# Substitutions in a minibinder against a cystatin-B-like protein

The starting design is a helical minibinder of 94 residues, set against a cystatin-B-like protein from Clarias. All structures and binding effects described here come from computation, and none has been measured in a laboratory.

Target sequence, possibly one domain of the protein: MASTTVIMFPGMLSSQKDANAAAQQICDKLKFQAEQQAGRKFGIFTAKFYKTHTMGIGIVFIKVHVGGGQYAHLRIYQKQPGDPNPELKGIQYPKTLDDHIVIF

Starting binder sequence: SSVKEIAKELIEELEVLLKLLEEIDEDQEELMKFIKRLIRSLKRFLKNIKDEDDSREEFRKLIKKELKEIKEKFGDNKIAIELISIVKKIVFEN

Here is the predicted structure of the unmutated complex.
Amino acid sequence: MASTTVIMFPGMLSSQKDANAAAQQICDKLKFQAEQQAGRKFGIFTAKFYKTHTMGIGIVFIKVHVGGGQYAHLRIYQKQPGDPNPELKGIQYPKTLDDHIVIF
Amino acid sequence: SSVKEIAKELIEELEVLLKLLEEIDEDQEELMKFIKRLIRSLKRFLKNIKDEDDSREEFRKLIKKELKEIKEKFGDNKIAIELISIVKKIVFEN
């Protein structure tokens, strides 16, 4: 059986990574803003996965579990890694676990 | 990948980049003008393409010209340096 390797464009979005403590800290800082944009309170707000923009412009996308089978995808701007004042630039809500993180 | 497919994907990636550049603190208005010009040139190229084999060299010349101008104007700009690198990989390494 012959294998064919498809050469994909290097996209401007990284591979998906498991959330870490830094991702959760960003989410905690932005929870109120995310609730305002989603129109509800979130009892659960747990970062699960993230992708970064490959050009190092400080844009990060985080998939957040918000309770039940529902998720939110956050678009976040940081001036630098560890920025104490990250900014919520957009949200996609509701999402499912199986929804891919895409640039929005 | 055909030249048409490469040009279309490059346009899509550049349009997304323009959107994201509006959201960062650094003002990239002048660089964005050159990215918009590159997008317009790519769209014109796609509209006028007739024979893909003959068009491949034309496509590479177009990209070389646009990237040279970006490098000359924005050679110290970190974002422009990365953009040039990514576009070269897309066009000349596929």

The binder's helix 1 runs from the target's F9 and M12, past M55 and I103, to I57, I59 and R75. The loop after it meets target Y77 and K79, while helix 4 lies against target F9, P10, M55 and I57. Each round alters the working design, the best so far, and is compared with it.

## Round 1: E13K and K19S

Both substitutions fall in helix 1, where binder E13 rests on target M12 and binder K19 sits near the similarly charged target R75. The pair is predicted to diminish binding and is dropped. No reliable pose emerges. Removing a repulsion at position 19 looks harmless, so the charge reversal at 13 is a plausible cause, though the two are not separated.

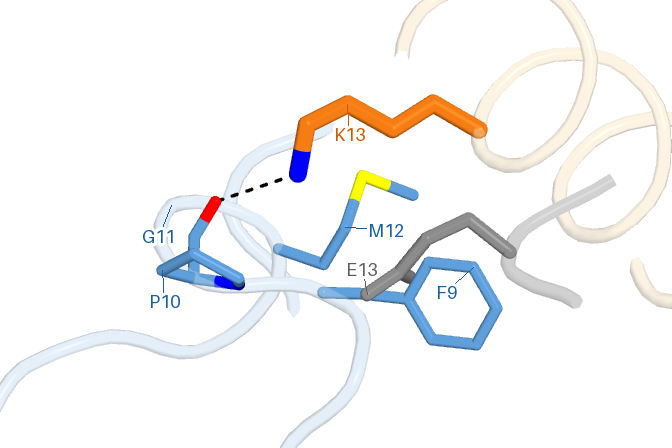
E13K beside target F9, P10, G11 and M12, with the old side chain in gray, the new one in orange and target residues in blue. These views use one predicted model apiece and draw its polar contacts as dashes; a bond that most other predictions lack is treated as absent in the text.

## Round 2: L83Q and N94Q

Binder L83, in helix 4, lies against target M55, and the terminal N94 grazes target I7. Predicted binding diminishes, so the starting design stays. The variant's placement is uncertain, but a polar glutamine is probably a poorer partner for methionine than leucine is.

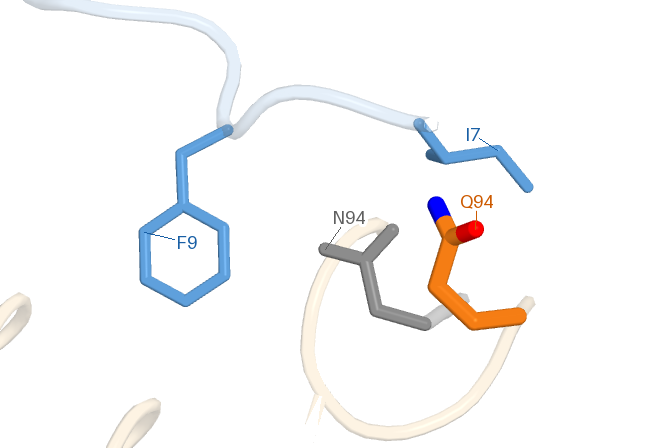
N94Q near target I7 and F9, with the variant laid onto the earlier design's pose.

## Round 3: L20D and I24Y

Binder L20, in helix 1, contacts target H53, I57 and I59, and I24 in the following loop contacts target I57, I59 and Y77. These substitutions are predicted to diminish binding and are discarded. The complex cannot be modelled with confidence. Burying aspartate against isoleucines is likely costly, and tyrosine may be too large for the space at 24.

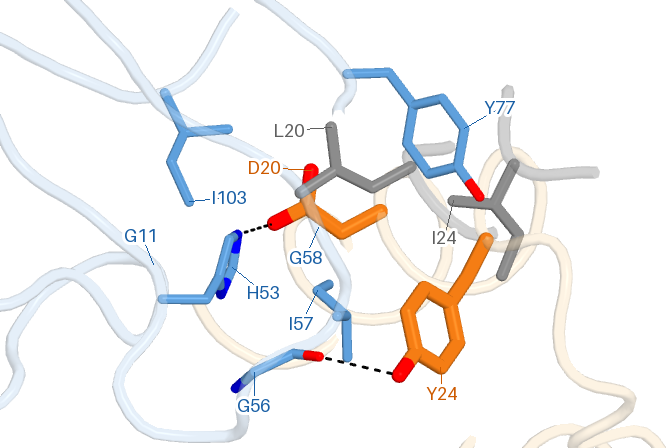
L20D and I24Y with target residues including H53, I57, Y77 and I103.

## Round 4: E13L and N94K

Here leucine replaces the binder glutamate resting on target M12, and lysine replaces the asparagine that brushes target I7. The prediction is diminished binding, and neither is kept. There is no trustworthy pose to interpret. Position 13 has now featured in two losses, suggesting that glutamate offers something lysine and leucine lack, although each came with another substitution.

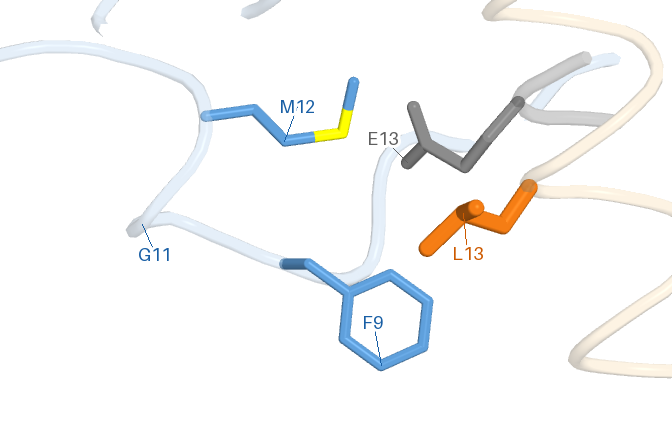
E13L beside target F9, G11 and M12.

## Round 5: E9G and I86F

Binder E9, in helix 1, leans on target F9, while I86, in helix 4, touches target M55. Together the substitutions are predicted to boost binding greatly, and both enter the working design.

Binder F86 keeps the M55 contact and also reaches target G11 and M12, whereas G9 hardly meets target F9. The broad aromatic ring probably fills the space between the two methionines better than isoleucine does. Glycine may also give the target's loop room to settle, so the credit belongs to the pair.

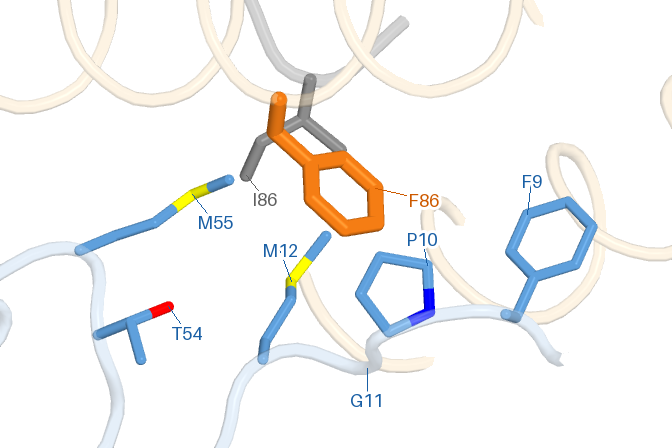
I86F among target F9, P10, G11, M12, T54 and M55.

## Round 6: K36R and E82R

Binder K36, in helix 2, has no lasting contact with the target, and E82, in helix 4, now lies on target M55. A large boost in binding is predicted, and both arginines are carried forward.

Binder R82 lies along target M55 and G56 and hydrogen bonds to the backbone of T54. Arginine suits such a loop, with a long stem for packing and a tip that donates hydrogen bonds. Binder K19 also ceases to sit close to target R75. Since R36 makes no steady contact, R82 is the likelier contributor, though it is not tested alone.

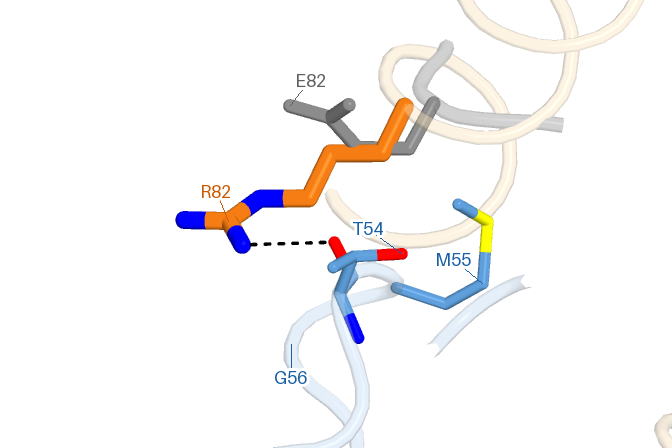
E82R beside target T54, M55 and G56.

## Round 7: L21E

Binder L21, in helix 1, makes only glancing contact with target I57. Glutamate here is predicted to diminish binding sharply, and leucine stays. No dependable pose is found, and so light a contact does not explain the loss. Leucine may support the binder's own fold, or a charge may be unwelcome beside the hydrophobic patch.

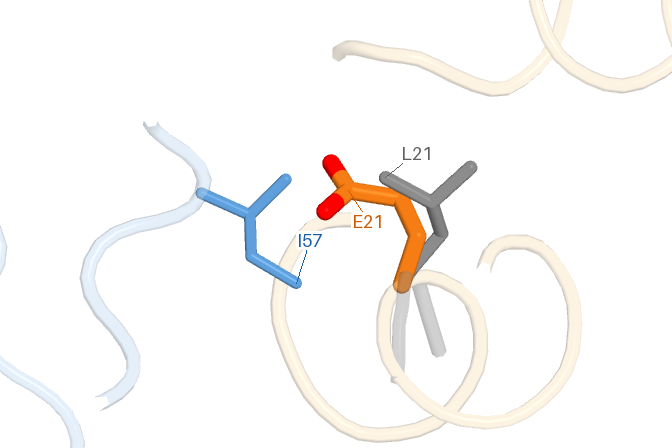
L21E near target I57.

## Round 8: V16H

Binder V16, in helix 1, sits against target I103. Histidine is predicted to boost binding and joins the working design. H16 touches the same residue, so no new partner accounts for the gain. Its flat ring may cover the isoleucine better while tolerating nearby water.

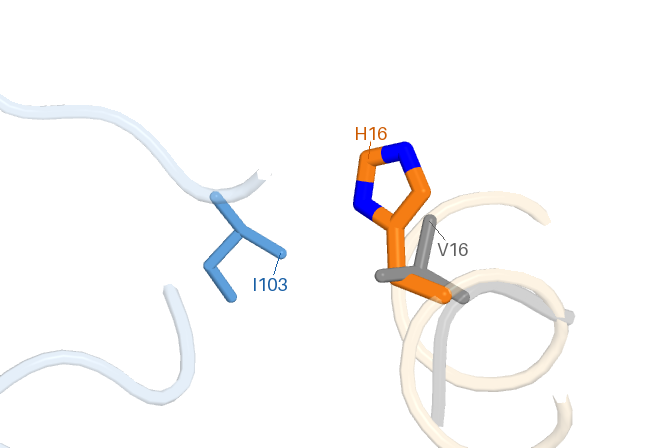
V16H beside target I103.

## Round 9: E23A

Late in helix 1, binder E23 forms a salt bridge with target R75, lies against target K89 and makes a backbone hydrogen bond to that lysine. With alanine, predicted binding diminishes steeply, so E23 is retained.

Only the backbone bond survives. Nearby, binder I24 trades target I57 for I59, L20 reaches target I103, and D25 loses its hydrogen bond to target Y77 and its salt bridge to K79. The glutamate appears to pair with a basic patch and hold the neighbouring loop in place.

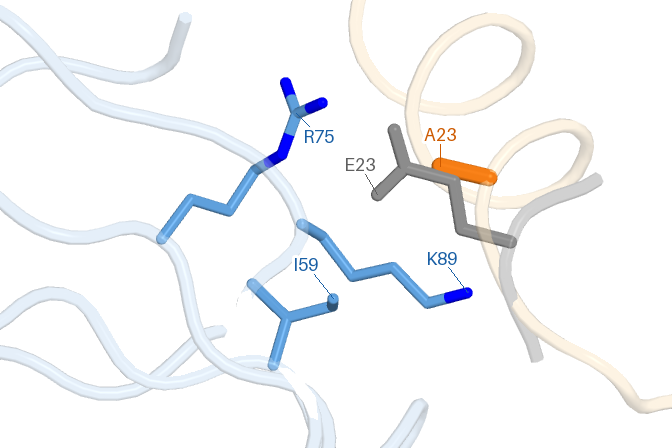
E23A with target I59, R75 and K89.

## Round 10: G9Y and E13L

Binder G9 skims target F9. In the working design, E13 now contacts target F9 and G11 and hydrogen bonds to the backbone of M12. The pair is predicted to diminish binding severely and is set aside.

Y9 does rest on target F9, but L13 touches only M12 and cannot make the hydrogen bond. Binder L10 loses target F9, I24 loses I57, and D25 loses its bond to Y77. The missing polar anchor fits the earlier results at position 13, though the bulky tyrosine may also displace the helix.

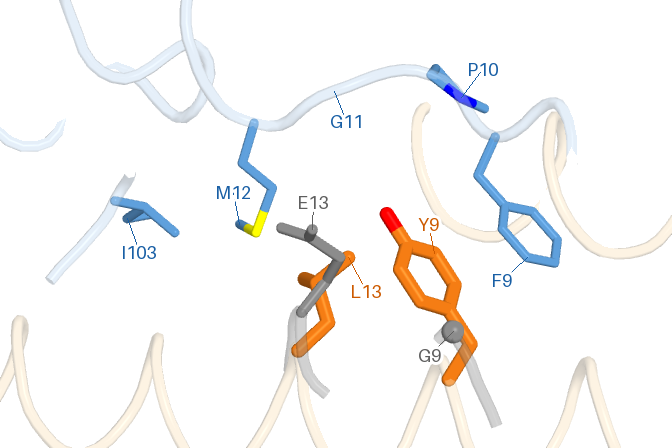
G9Y and E13L with target F9, P10, G11, M12 and I103.

## Round 11: D54K

Binder D54, in helix 3, has no regular partner on the target. Reversing its charge leaves predicted binding essentially unchanged, and the substitution is not adopted. Lysine finds no partner either, probably because it is too distant.

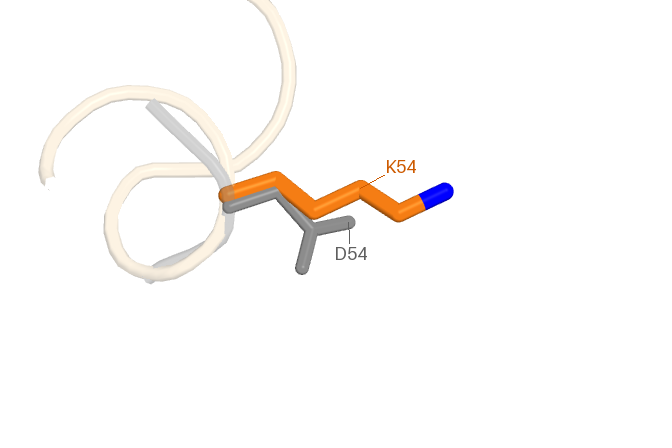
D54K, with no target residue close enough to be drawn.

## Round 12: I79V

Binder I79, in helix 4, contacts target I57. Valine is predicted to bind about equally well, so the working design keeps isoleucine. V79 still reaches I57, and binder I24 picks up target I59. The extra methyl group of isoleucine seems to matter little here.

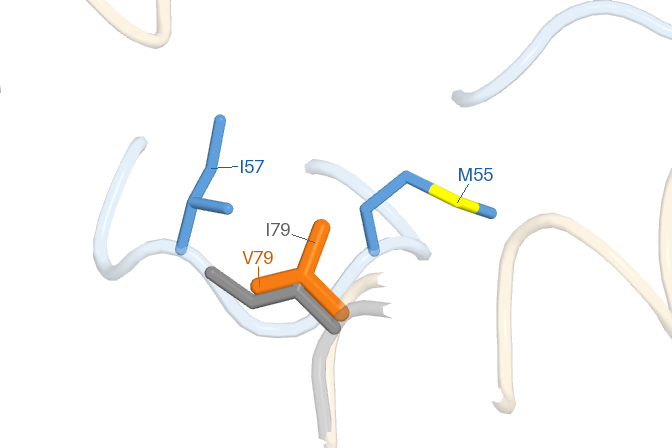
I79V beside target M55 and I57.

## Round 13: K71G

Binder K71 is a helix 3 residue with no persistent target contact. The prediction shows no real change in binding, and lysine remains. Glycine likewise stays off the interface. It tends to destabilize helices, but no such cost is evident here.

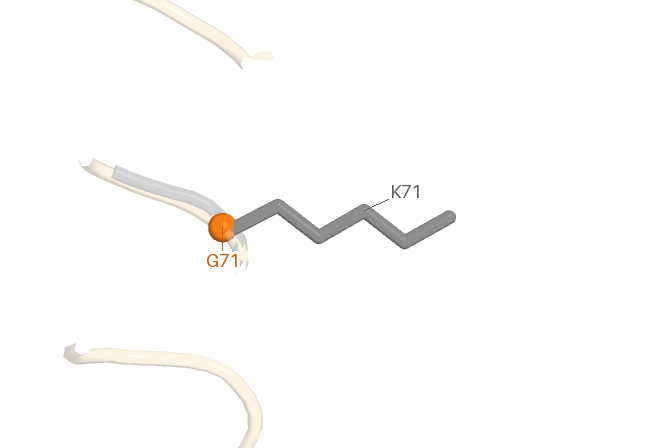
K71G, with no target residue near enough to show.

## Round 14: D25K and F86L

In the loop after helix 1, binder D25 lies against target Y77 and K79, with a backbone hydrogen bond to the former and a salt bridge to the latter. It is also near the like-charged target E87. Binder F86 covers target G11, M12 and M55. Predicted binding is greatly diminished, and both substitutions are rejected.

K25 holds no steady contact, while L86 retains the phenylalanine's partners. Repulsion from target K79 probably outweighs any attraction to E87, although leucine may also fill its site less fully.

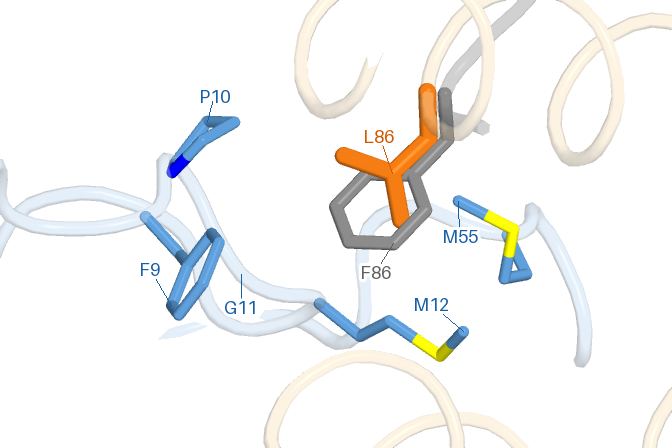
F86L among target F9, P10, G11, M12 and M55.

## Round 15: L10W and R82M

Binder L10, in helix 1, rests on target F9, and R82 bonds to the target's T54 backbone while lying along M55 and G56. This combination is predicted to diminish binding heavily and is not kept.

M82 preserves the packing but loses the hydrogen bond. W10 keeps target F9 and bonds to the backbone of target I7, while binder I6 gains target V6 and M8, and binder R56 gains V6. However, binder L17 loses target M55 and F86 loses G11. New contacts at the target's N-terminus apparently cannot make up for those lost at the centre.

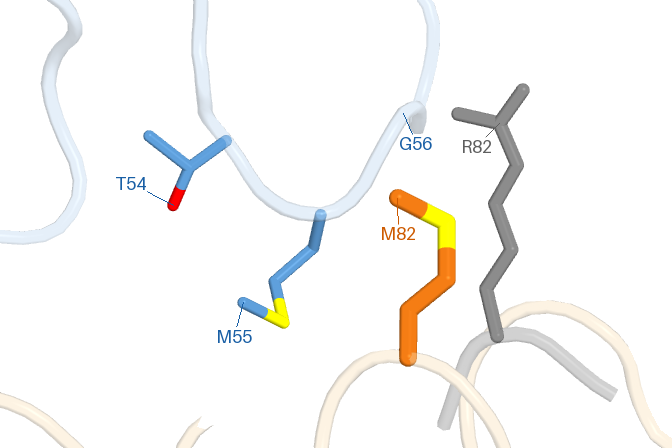
R82M beside target T54, M55 and G56.

## Round 16: D25W and E26Q

Binder D25 engages target Y77 and K79, and its loop neighbour E26 just brushes Y77. The pair diminishes predicted binding, leaving the working design as it is. Neither new residue holds a contact, although binder L17 gains target I57 and L20 gains R75. Tryptophan's bulk seems a poor exchange for the salt bridge.

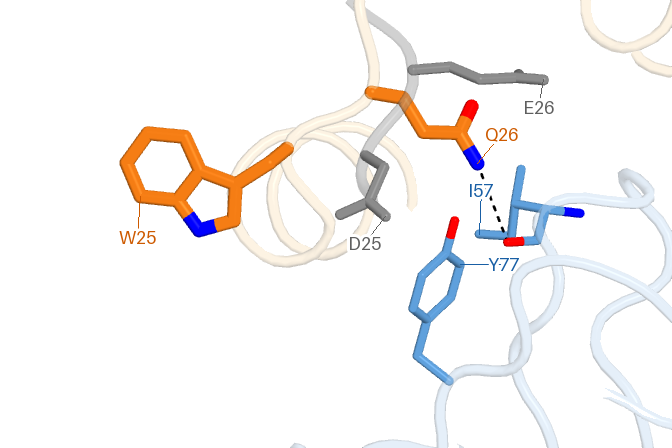
D25W and E26Q near target I57 and Y77, with the old binder laid onto the new pose.

## Round 17: L21F and D25E

These substitutions enlarge binder L21, at the fringe of target I57, and lengthen D25, the partner of target Y77 and K79. Binding is predicted to diminish, so neither goes forward.

F21 still only grazes I57, and binder I24 gains target I59. E25 keeps the salt bridge and backbone bond and is no longer close to target E87, but it stops packing against Y77. Charge alone may be insufficient at 25, or phenylalanine may fit poorly where leucine sat.

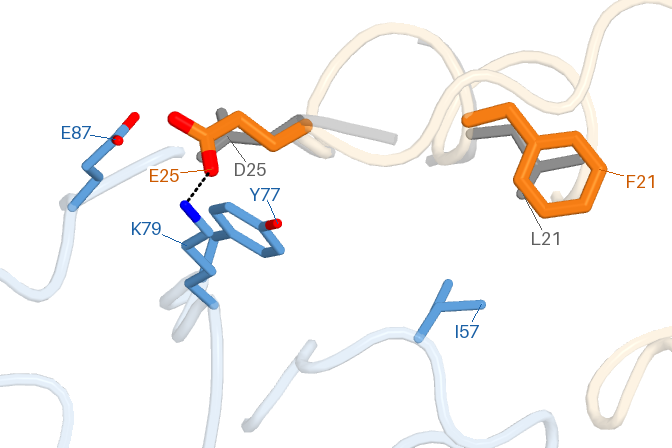
L21F and D25E with target I57, Y77, K79 and E87.

## Round 18: S85K

Binder S85 lies in helix 4 without consistently touching the target. Lysine makes no appreciable difference to predicted binding and is not taken up. It gains no contact, suggesting that this position points away from the interface. Binder I24 again picks up target I59 without evident benefit.

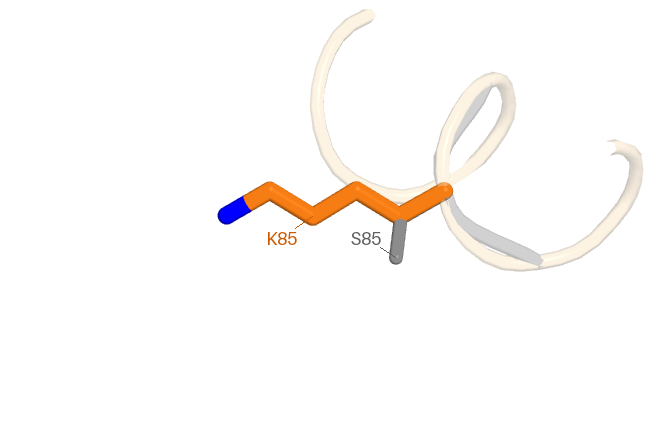
S85K, with no target residue within drawing range.

## The resulting design

The best design is the one from round 8, carrying E9G, V16H, K36R, E82R and I86F. It is predicted to bind far better than the starting design, and its interface is modelled with confidence.

Final binder sequence: SSVKEIAKGLIEELEHLLKLLEEIDEDQEELMKFIRRLIRSLKRFLKNIKDEDDSREEFRKLIKKELKEIKEKFGDNKIAIRLISFVKKIVFEN

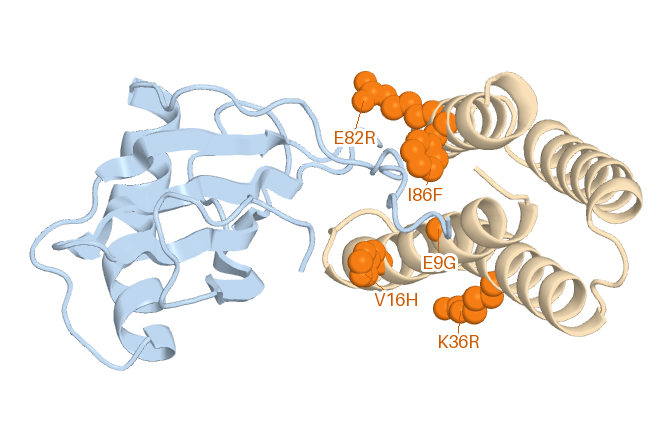
The whole final complex, with the target in pale blue, the binder in pale orange and side chains that differ from the start as orange spheres.

## What this target wants from a binder

The predictions favor a hydrophobic centre. Binder L17, L83 and F86 gather around target M55, with F86 also spanning G11 and M12. Binder L20, I24 and either isoleucine or valine at 79 cover target I57, while L10 and I90 meet target F9. Histidine is preferred to valine at 16, against target I103.

Around that centre, they favor polar side chains with specific partners: E13 and R82 for the target's backbone at M12 and T54, E23 for target R75, and D25 for target K79. Of these, only E23 is tested alone.

The predictions argue against removing those anchors or placing charged or polar groups at 20, 21 and 83. Designs with added bulk at 9, 10, 21, 24 or 25 also fare worse, though always alongside a second substitution. The changes tried away from the interface, at 54, 71 and 85, offer no predicted gain.